Side-chain swaps in a minibinder against a Chlorella lipid-recognition protein

The target is the MD-2-related lipid-recognition domain-containing protein from Chlorella.

Target sequence: MTAANNKVVATLLLAALLALHPATADWRTCDEGEFDVTGGDVEPYPVRAGEEVVFHVNVTSGAPITGGLLEVWVDYLGFHVYSSQGDLCEAVACPLAAGTHTLTFRQSLPKVAPPGPYLGVFQARNQGGILLFCIDINFRIAVWPA

Starting binder sequence: MSYAEAFREFMKILLKNEAGISAEEFRRKLKTIMKVLREEYKDYPEVDMDELQEIADEFEEKHEEIVKKRQ

Predicted starting complex, target first:
Amino acid sequence: MTAANNKVVATLLLAALLALHPATADWRTCDEGEFDVTGGDVEPYPVRAGEEVVFHVNVTSGAPITGGLLEVWVDYLGFHVYSSQGDLCEAVACPLAAGTHTLTFRQSLPKVAPPGPYLGVFQARNQGGILLFCIDINFRIAVWPA
Amino acid sequence: MSYAEAFREFMKILLKNEAGISAEEFRRKLKTIMKVLREEYKDYPEVDMDELQEIADEFEEKHEEIVKKRQ
Repeated sequence: MTAANNKVVATLLLAALLALHPATADWRTCDEGEFDVTGGDVEPYPVRAGEEVVFHVNVTSGAPITGGLLEVWVDYLGFHVYSSQGDLCEAVACPLAAGTHTLTFRQSLPKVAPPGPYLGVFQARNQGGILLFCIDINFRIAVWPA
Repeated sequence: MSYAEAFREFMKILLKNEAGISAEEFRRKLKTIMKVLREEYKDYPEVDMDELQEIADEFEEKHEEIVKKRQ
């Protein structure tokens, strides 16, 4: 390769950097609910075992949230490794007006969590059992220092 | 806690949570975990992957015993 064109070299280097690792966690909707899911991420990234992890879920709601159930589960390579459920309004500030919101969910990960790819699932239902949203967030846990 | 101690504790969680799947499914998923861990730990020579494999084999046997008791 000649050094005659800096734009070509810069373009190839940028493409190589983007192919290494995603800069953020990946997300998608897992089921059709009453709310539109418009984003998801995790902080810090990559995640470290034994530390608190913060999940952000962006939704657009056509109705207020006044109560409900939040279910959370985590899979590691097809194994179900964690689950919990609780009051949705302990995770979000109820009443939550209709509109566009970033919901924040905090999780403490066990020290024994192995490194590699994980799937986190957040599913919320209202008091009547109607699905509000379901989001899959793919993330990675890093090898902890020895 | 060593890597082996952490892995053993993780395997206890898997065994508890996945007691209900078939022996073949447990074995297949565990094989995938070990393949991923060999890659994740490739630059960490302090991790003894043979020791981790021995632990995985131990828990595969424990799972097979659970499956037998269901019959």

All structures and binding effects described here are computed estimates that only experiments could confirm.

The first candidate carries Asn17Tyr in binder helix 1, and it is predicted to leave binding essentially as it was. Asn17 hydrogen-bonds to the backbone of target His80. The longer tyrosine instead lies along target His80, Val81 and Tyr82 and bonds to the backbone of Ser83, while binder Tyr3 loses its hydrogen bond to target Trp144. Gains and losses may cancel, and the starting design remains the baseline.

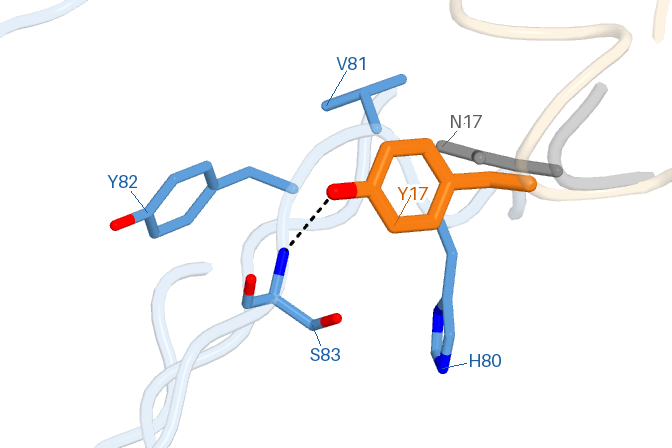
Asn17Tyr beside target His80, Val81, Tyr82 and Ser83, with the old side chain gray, the new one orange and target residues blue. The close-ups each come from a single predicted structure, whose polar contacts are dashed; the description keeps to bonds found in a majority of the models.

In terms of predicted binding, Glu40Asp in helix 2 is a large step backward from the baseline. Glu40 rests against target Pro115 and Gly116 and forms a salt bridge with Arg140. Aspartate keeps the charge but is one methylene shorter, and it only grazes these residues and Val143. Charge apparently helps here only with enough reach, and the swap is dropped.

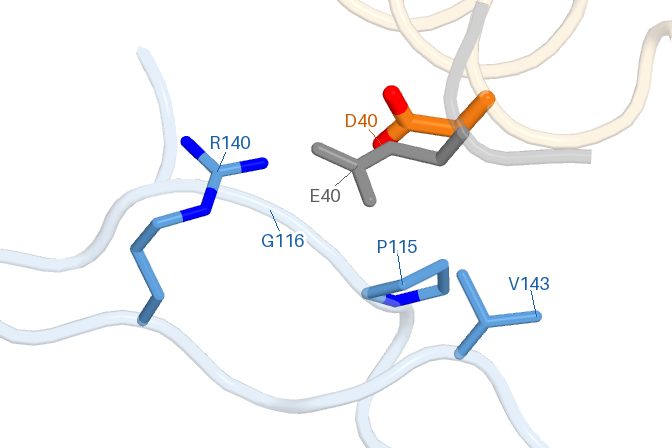
Glu40Asp with target Pro115, Gly116, Arg140 and Val143.

Should Val36Trp be adopted in helix 2, the target is expected to be held far more weakly. Valine sits against target Leu77, and tryptophan keeps that contact while extending to Pro117. The added contact does not explain the decline, although so bulky a ring may fit poorly where a compact side chain sufficed. Val36 stays.

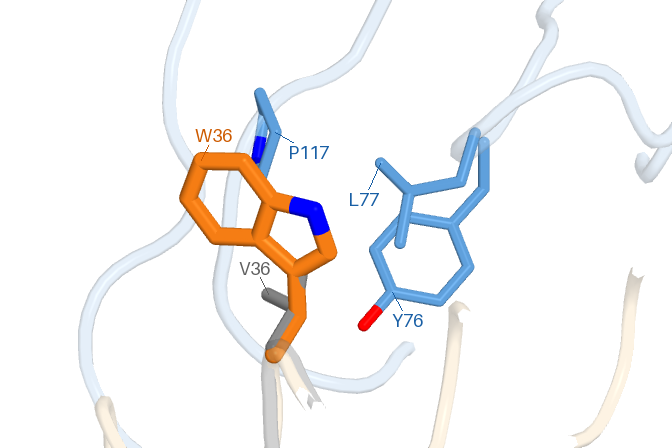
Val36Trp with target Tyr76, Leu77 and Pro117.

The next candidate combines Met1Phe at the N-terminus, Glu40Ser, and Tyr44Asp in the loop after helix 2; predicted affinity is sharply down. Position 1 loses its contact with target Val112, and position 44 its contact with Val143. The short, neutral Ser40 gives up the Arg140 salt bridge and only brushes target Pro115 and Val143. Binder Thr32 newly meets target Leu77, evidently without compensating. No single swap can be blamed, and none is kept.

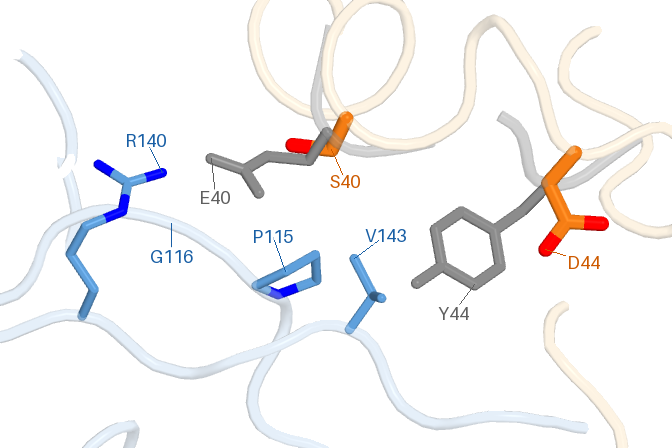
Glu40Ser and Tyr44Asp with target Pro115, Gly116, Arg140 and Val143.

What Phe10Tyr in helix 1 does is greatly reduce predicted binding. Both rings contact target Tyr76, Val81 and Pro114, so the contacts alone give no explanation. The added hydroxyl may be costly to bury among these largely nonpolar neighbors without a hydrogen-bond partner. The baseline keeps Phe10.

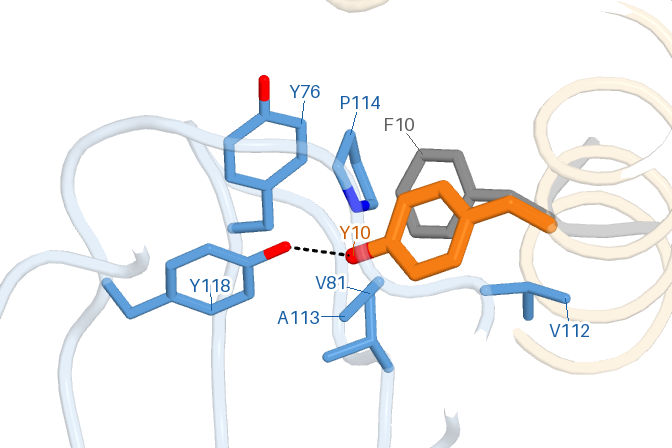
Phe10Tyr amid target Tyr76, Val81, Val112, Ala113, Pro114 and Tyr118.

A candidate with Leu14Ala in helix 1, Glu40Lys and Tyr44Phe falls far behind the baseline in predicted binding. Ala14 still touches target Phe79, but Phe44 makes only faint contact with Val143, and Lys40 replaces the salt bridge with a positive charge next to target Arg140. Binder Asn17 and Leu30 gain contacts with target His80 and Phe79, respectively, and the hydrogen bond to the target Trp144 backbone passes from binder Tyr3 to Tyr41. Charge repulsion is a plausible cause, though it is not tested alone. The candidate is set aside.

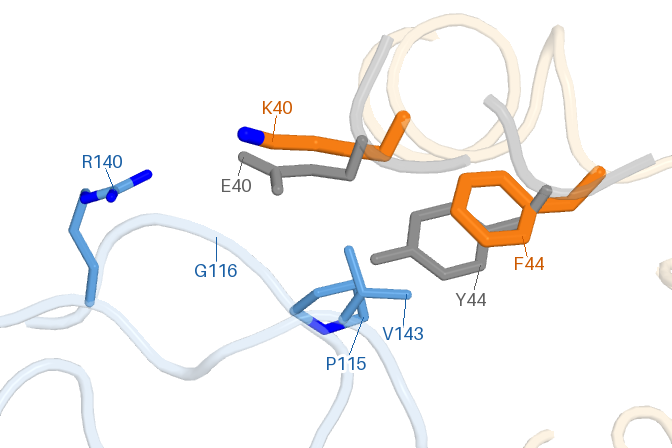
Glu40Lys and Tyr44Phe with target Pro115, Gly116, Arg140 and Val143.

With Leu14Val, the target is predicted to be held more tightly. Leucine and valine both lie against target Phe79, so the gain has no clear source in the contacts. The shorter branched side chain may simply sit more comfortably beside the ring while keeping the contact hydrophobic. This candidate becomes the baseline.

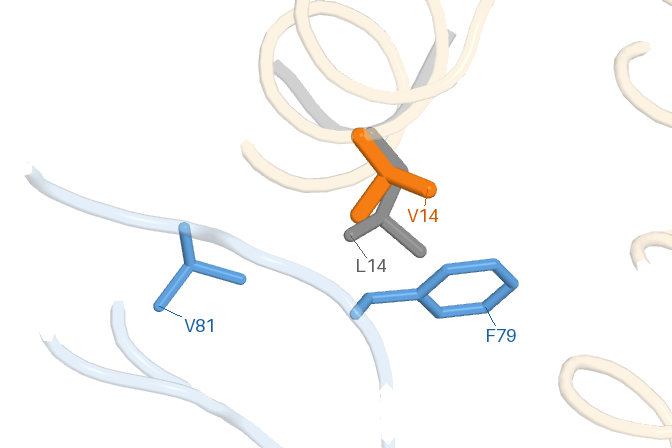
Leu14Val with target Phe79 and Val81.

For Val14Ile together with Ile33Leu in helix 2 and Glu40Lys, computed affinity is steeply down. Ile14 preserves the contact with target Phe79. Ile33 spans target Tyr76, Leu77 and Phe79, whereas the differently branched leucine misses Leu77, and binder Met1 also loses target Val112. Lys40 again puts like charge beside target Arg140, which could mask whatever the two conservative swaps do. The baseline is unchanged.

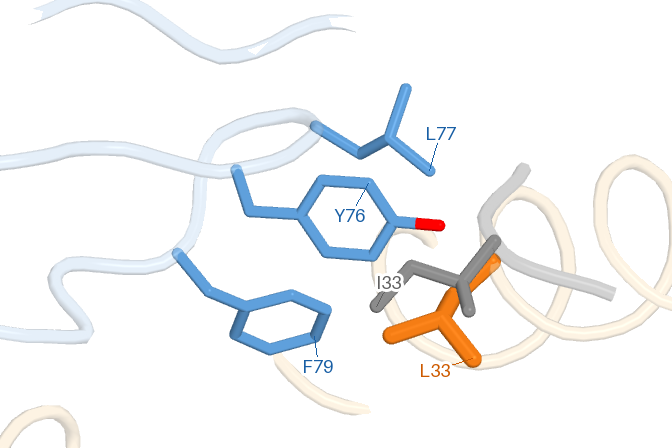
Ile33Leu with target Tyr76, Leu77 and Phe79.

Ala6Lys in helix 1 leaves predicted binding about where it was. In the baseline, the alanine touches target Val112; lysine retains this and also reaches Trp144, presumably through the hydrocarbon part of its side chain. The position seems to have room for a long, charged residue without profiting from it, and this candidate is not carried forward.

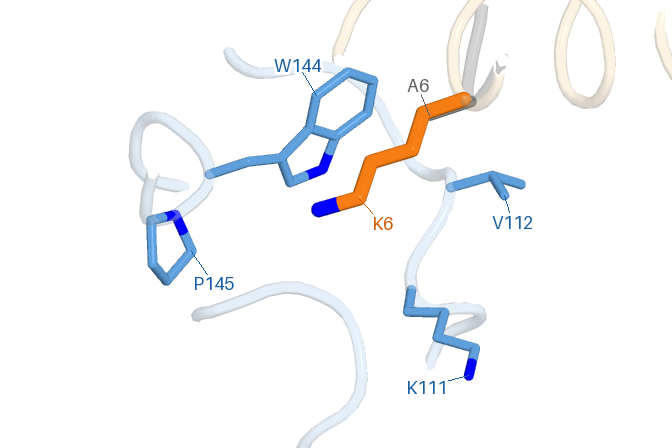
Ala6Lys with target Lys111, Val112, Trp144 and Pro145.

Taken together, Ile13Arg in helix 1, Glu18Phe in the following loop and Lys29Met in helix 2 are a major predicted setback. Position 13 trades a hydrophobic contact with target Val81 for one with Pro110. Phe18 lies against target Phe79 and His80 but lacks the glutamate's hydrogen bond to the His80 backbone, and Met29 keeps Phe79 but lacks the lysine's bond to the Gly78 backbone. Binder Val14, Phe26 and Ile33 all lose target Phe79, although binder Tyr3 gains contact and a hydrogen bond with target Ala146. The polar anchors may help seat the binder around Phe79, but the effects cannot be separated. All three swaps are discarded.

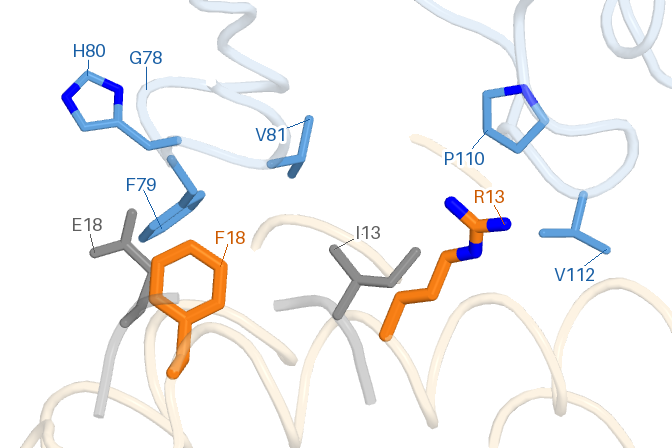
Glu18Phe and Ile13Arg with target Gly78, Phe79, His80, Val81, Pro110 and Val112.

If Glu40Trp is adopted, the modelled hold on the target becomes much weaker. Tryptophan covers target Pro115, Gly116, Arg140 and Val143, but its neutral ring cannot form the glutamate's salt bridge. Broad contact appears to be no substitute for that charge pair, so Glu40 is retained.

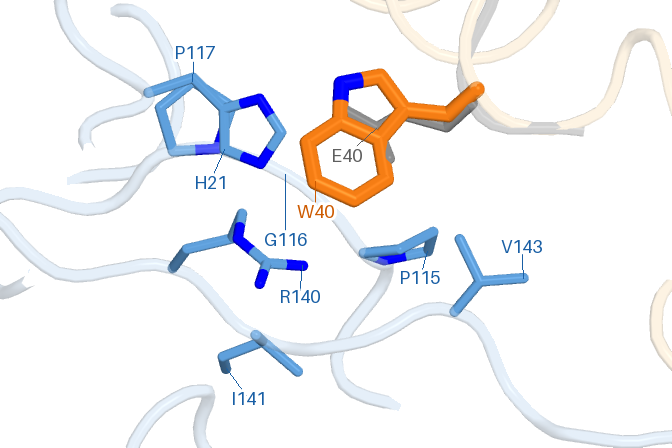
Glu40Trp, with the old binder laid onto the new pose, near target His21, Pro115, Gly116, Pro117, Arg140, Ile141 and Val143.

Predicted affinity drops heavily for the candidate bearing Ile13Met, Glu40Ile and Tyr44Val. Met13 maintains the contact with target Val81. Ile40 meets target Pro115 and Val143 but offers Arg140 no charge partner, and the small Val44 no longer holds Val143 as tyrosine does. The result fits the other swaps at position 40, though the accompanying changes may contribute. The baseline stands.

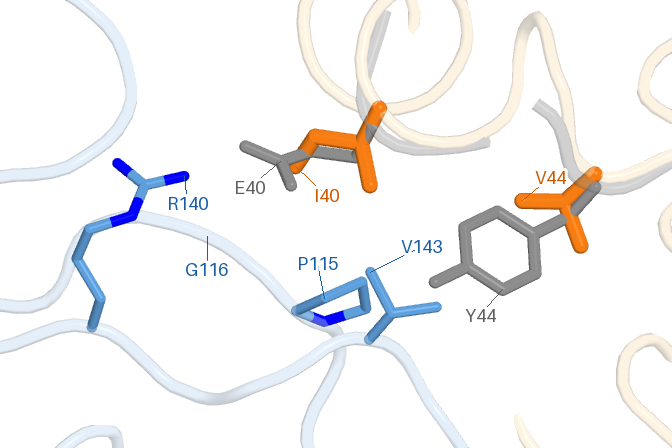
Glu40Ile and Tyr44Val, with the old binder laid onto the new pose, near target Pro115, Gly116, Arg140 and Val143.

The joint effect of Glu9Lys in helix 1, Glu18Gln and Tyr44Lys is to cut predicted binding substantially. Lys9 and Lys44 keep their predecessors' contacts with target Val112 and Val143, respectively. Gln18, however, loses target Phe79 and the backbone hydrogen bond to His80, which it now only skims. Binder Phe7 and Tyr41 gain contact with target Trp144, Tyr41 also bonding to its backbone. The lost anchor at position 18 may matter, as may the marked shift toward positive charge, and the candidate is not kept.

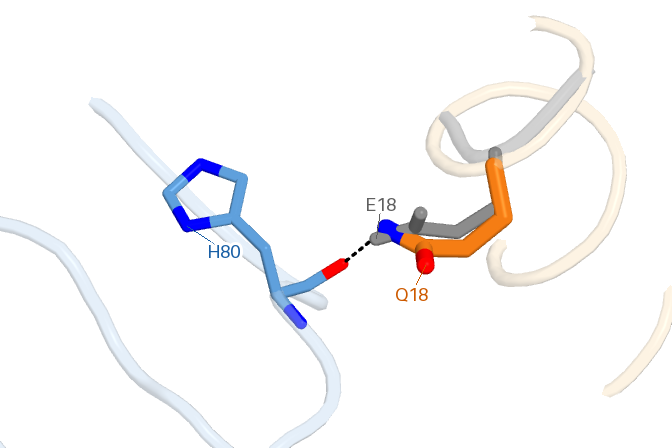
Glu18Gln, with the old binder laid onto the new pose, beside target His80.

In terms of predicted binding, the combination of Ala6Lys, Glu18Asn and Ile33Met is an improvement over the baseline. Lys6 touches target Val112, as alanine does. Asn18 preserves the Phe79 contact and the hydrogen bond to the target His80 backbone and also nestles against His80, while binder Asn17 gives up its own bond to that backbone. The flexible Met33 keeps target Tyr76, Leu77 and Phe79. Because Ala6Lys alone makes little difference, the gain more likely involves position 18 or 33, but neither is isolated. All three swaps enter the baseline.

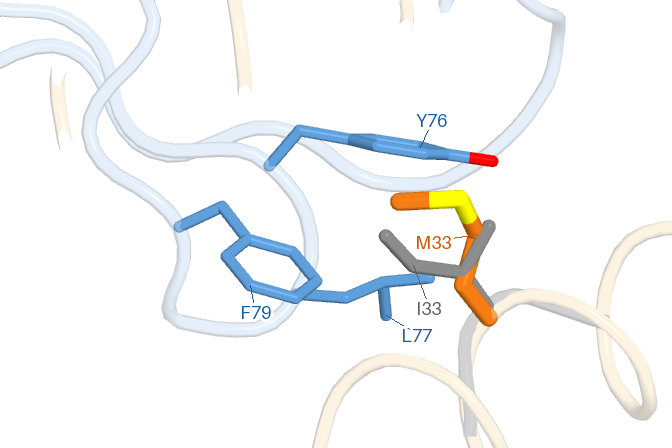
Ile33Met with target Tyr76, Leu77 and Phe79.

Should Tyr3Lys and Asn17Asp in helix 1 be adopted along with Leu30Phe in helix 2, the target is expected to be held more weakly. In this baseline, Tyr3 only brushes target Trp144, Pro145 and Ala146, whereas lysine lies against Trp144 and hydrogen-bonds to the Pro145 backbone. Asp17 keeps the contact with target His80, Phe30 firms up a marginal one with Phe79, and binder Tyr41 bonds to the target Trp144 backbone. These apparent gains leave the decline unexplained, and the swaps are dropped.

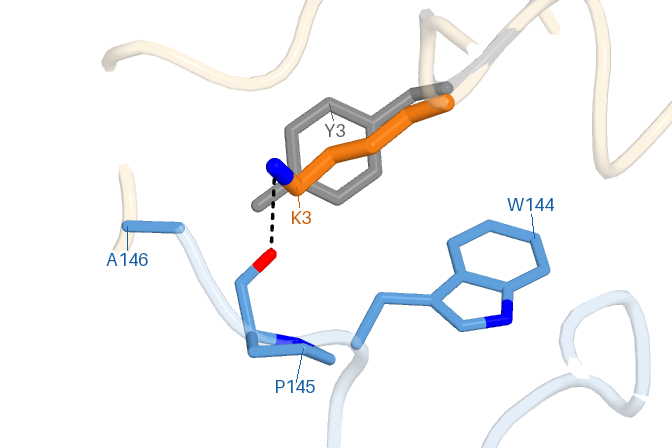
Tyr3Lys with target Trp144, Pro145 and Ala146.

With Tyr3Pro alone, predicted affinity is essentially flat. Proline gives up the tyrosine's light contacts with target Trp144, Pro145 and Ala146 and makes no lasting ones of its own. This suggests that the start of helix 1 contributes little in this baseline, which stays as it is.

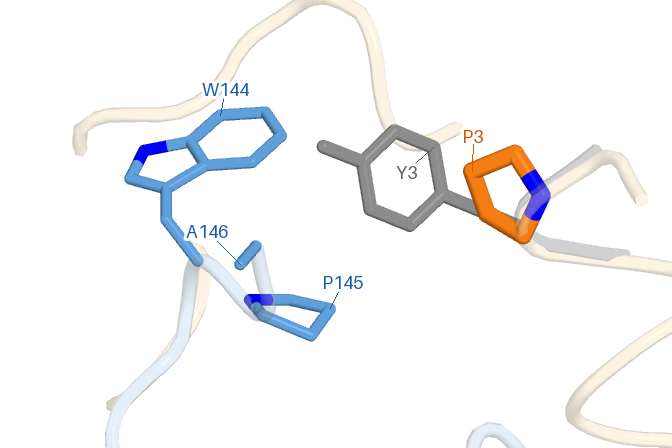
Tyr3Pro with target Trp144, Pro145 and Ala146.

A candidate with Thr32Asn in helix 2, Tyr44His, and Glu64Ala in helix 3 leaves predicted binding much as before. Asn32 just reaches target Leu77, where threonine has no persistent contact, and position 64 does not engage the target in either form. Histidine lies against target Val143 as tyrosine does, so a smaller ring seems able to serve there. The swaps are not adopted.

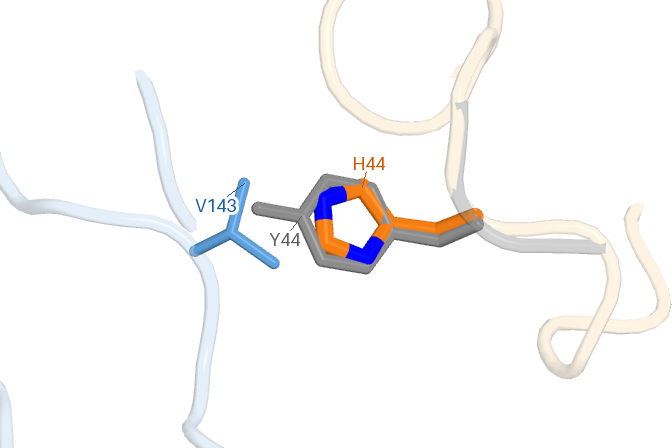
Tyr44His beside target Val143.

The best design overall carries Ala6Lys, Leu14Val, Glu18Asn and Ile33Met. It is predicted to bind far better than the starting design, and its interface is modelled with confidence.

Final binder sequence: MSYAEKFREFMKIVLKNNAGISAEEFRRKLKTMMKVLREEYKDYPEVDMDELQEIADEFEEKHEEIVKKRQ

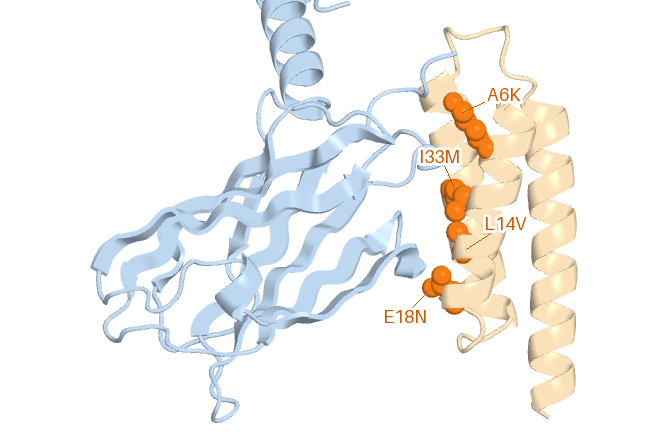
The whole final complex, with the target pale blue, the binder pale orange and the side chains that differ from the start as orange spheres.

The predictions favor a binder that covers target Tyr76, Leu77, Phe79 and Val81 with well-fitted hydrophobic side chains. On the binder, these are phenylalanine at position 10, which also meets target Pro114, compact valines at 14 and 36, and Ile13, Phe26 and Met33. Beside them, binder Asn18 and Lys29 hydrogen-bond to the backbones of target His80 and Gly78. The advantages of Asn18 and Met33 are seen only in combination.

Further along the interface, the predictions favor glutamate at binder position 40, long enough to pair with target Arg140; every candidate that replaces it fares far worse. Binder Leu37 and Tyr41 cover target Pro115, while Tyr41 and a ring at position 44, tyrosine or apparently histidine, cover Val143. Binder positions 3, 6 and 17 each tolerate a very different side chain. The changes to avoid are a hydroxyl on the ring at 10, tryptophan at 36, a shorter, neutral or positive residue at 40 and, less certainly, swaps that give up the backbone hydrogen bonds from 18 and 29. Extra contact alone is not a reliable route to better predicted binding to this target.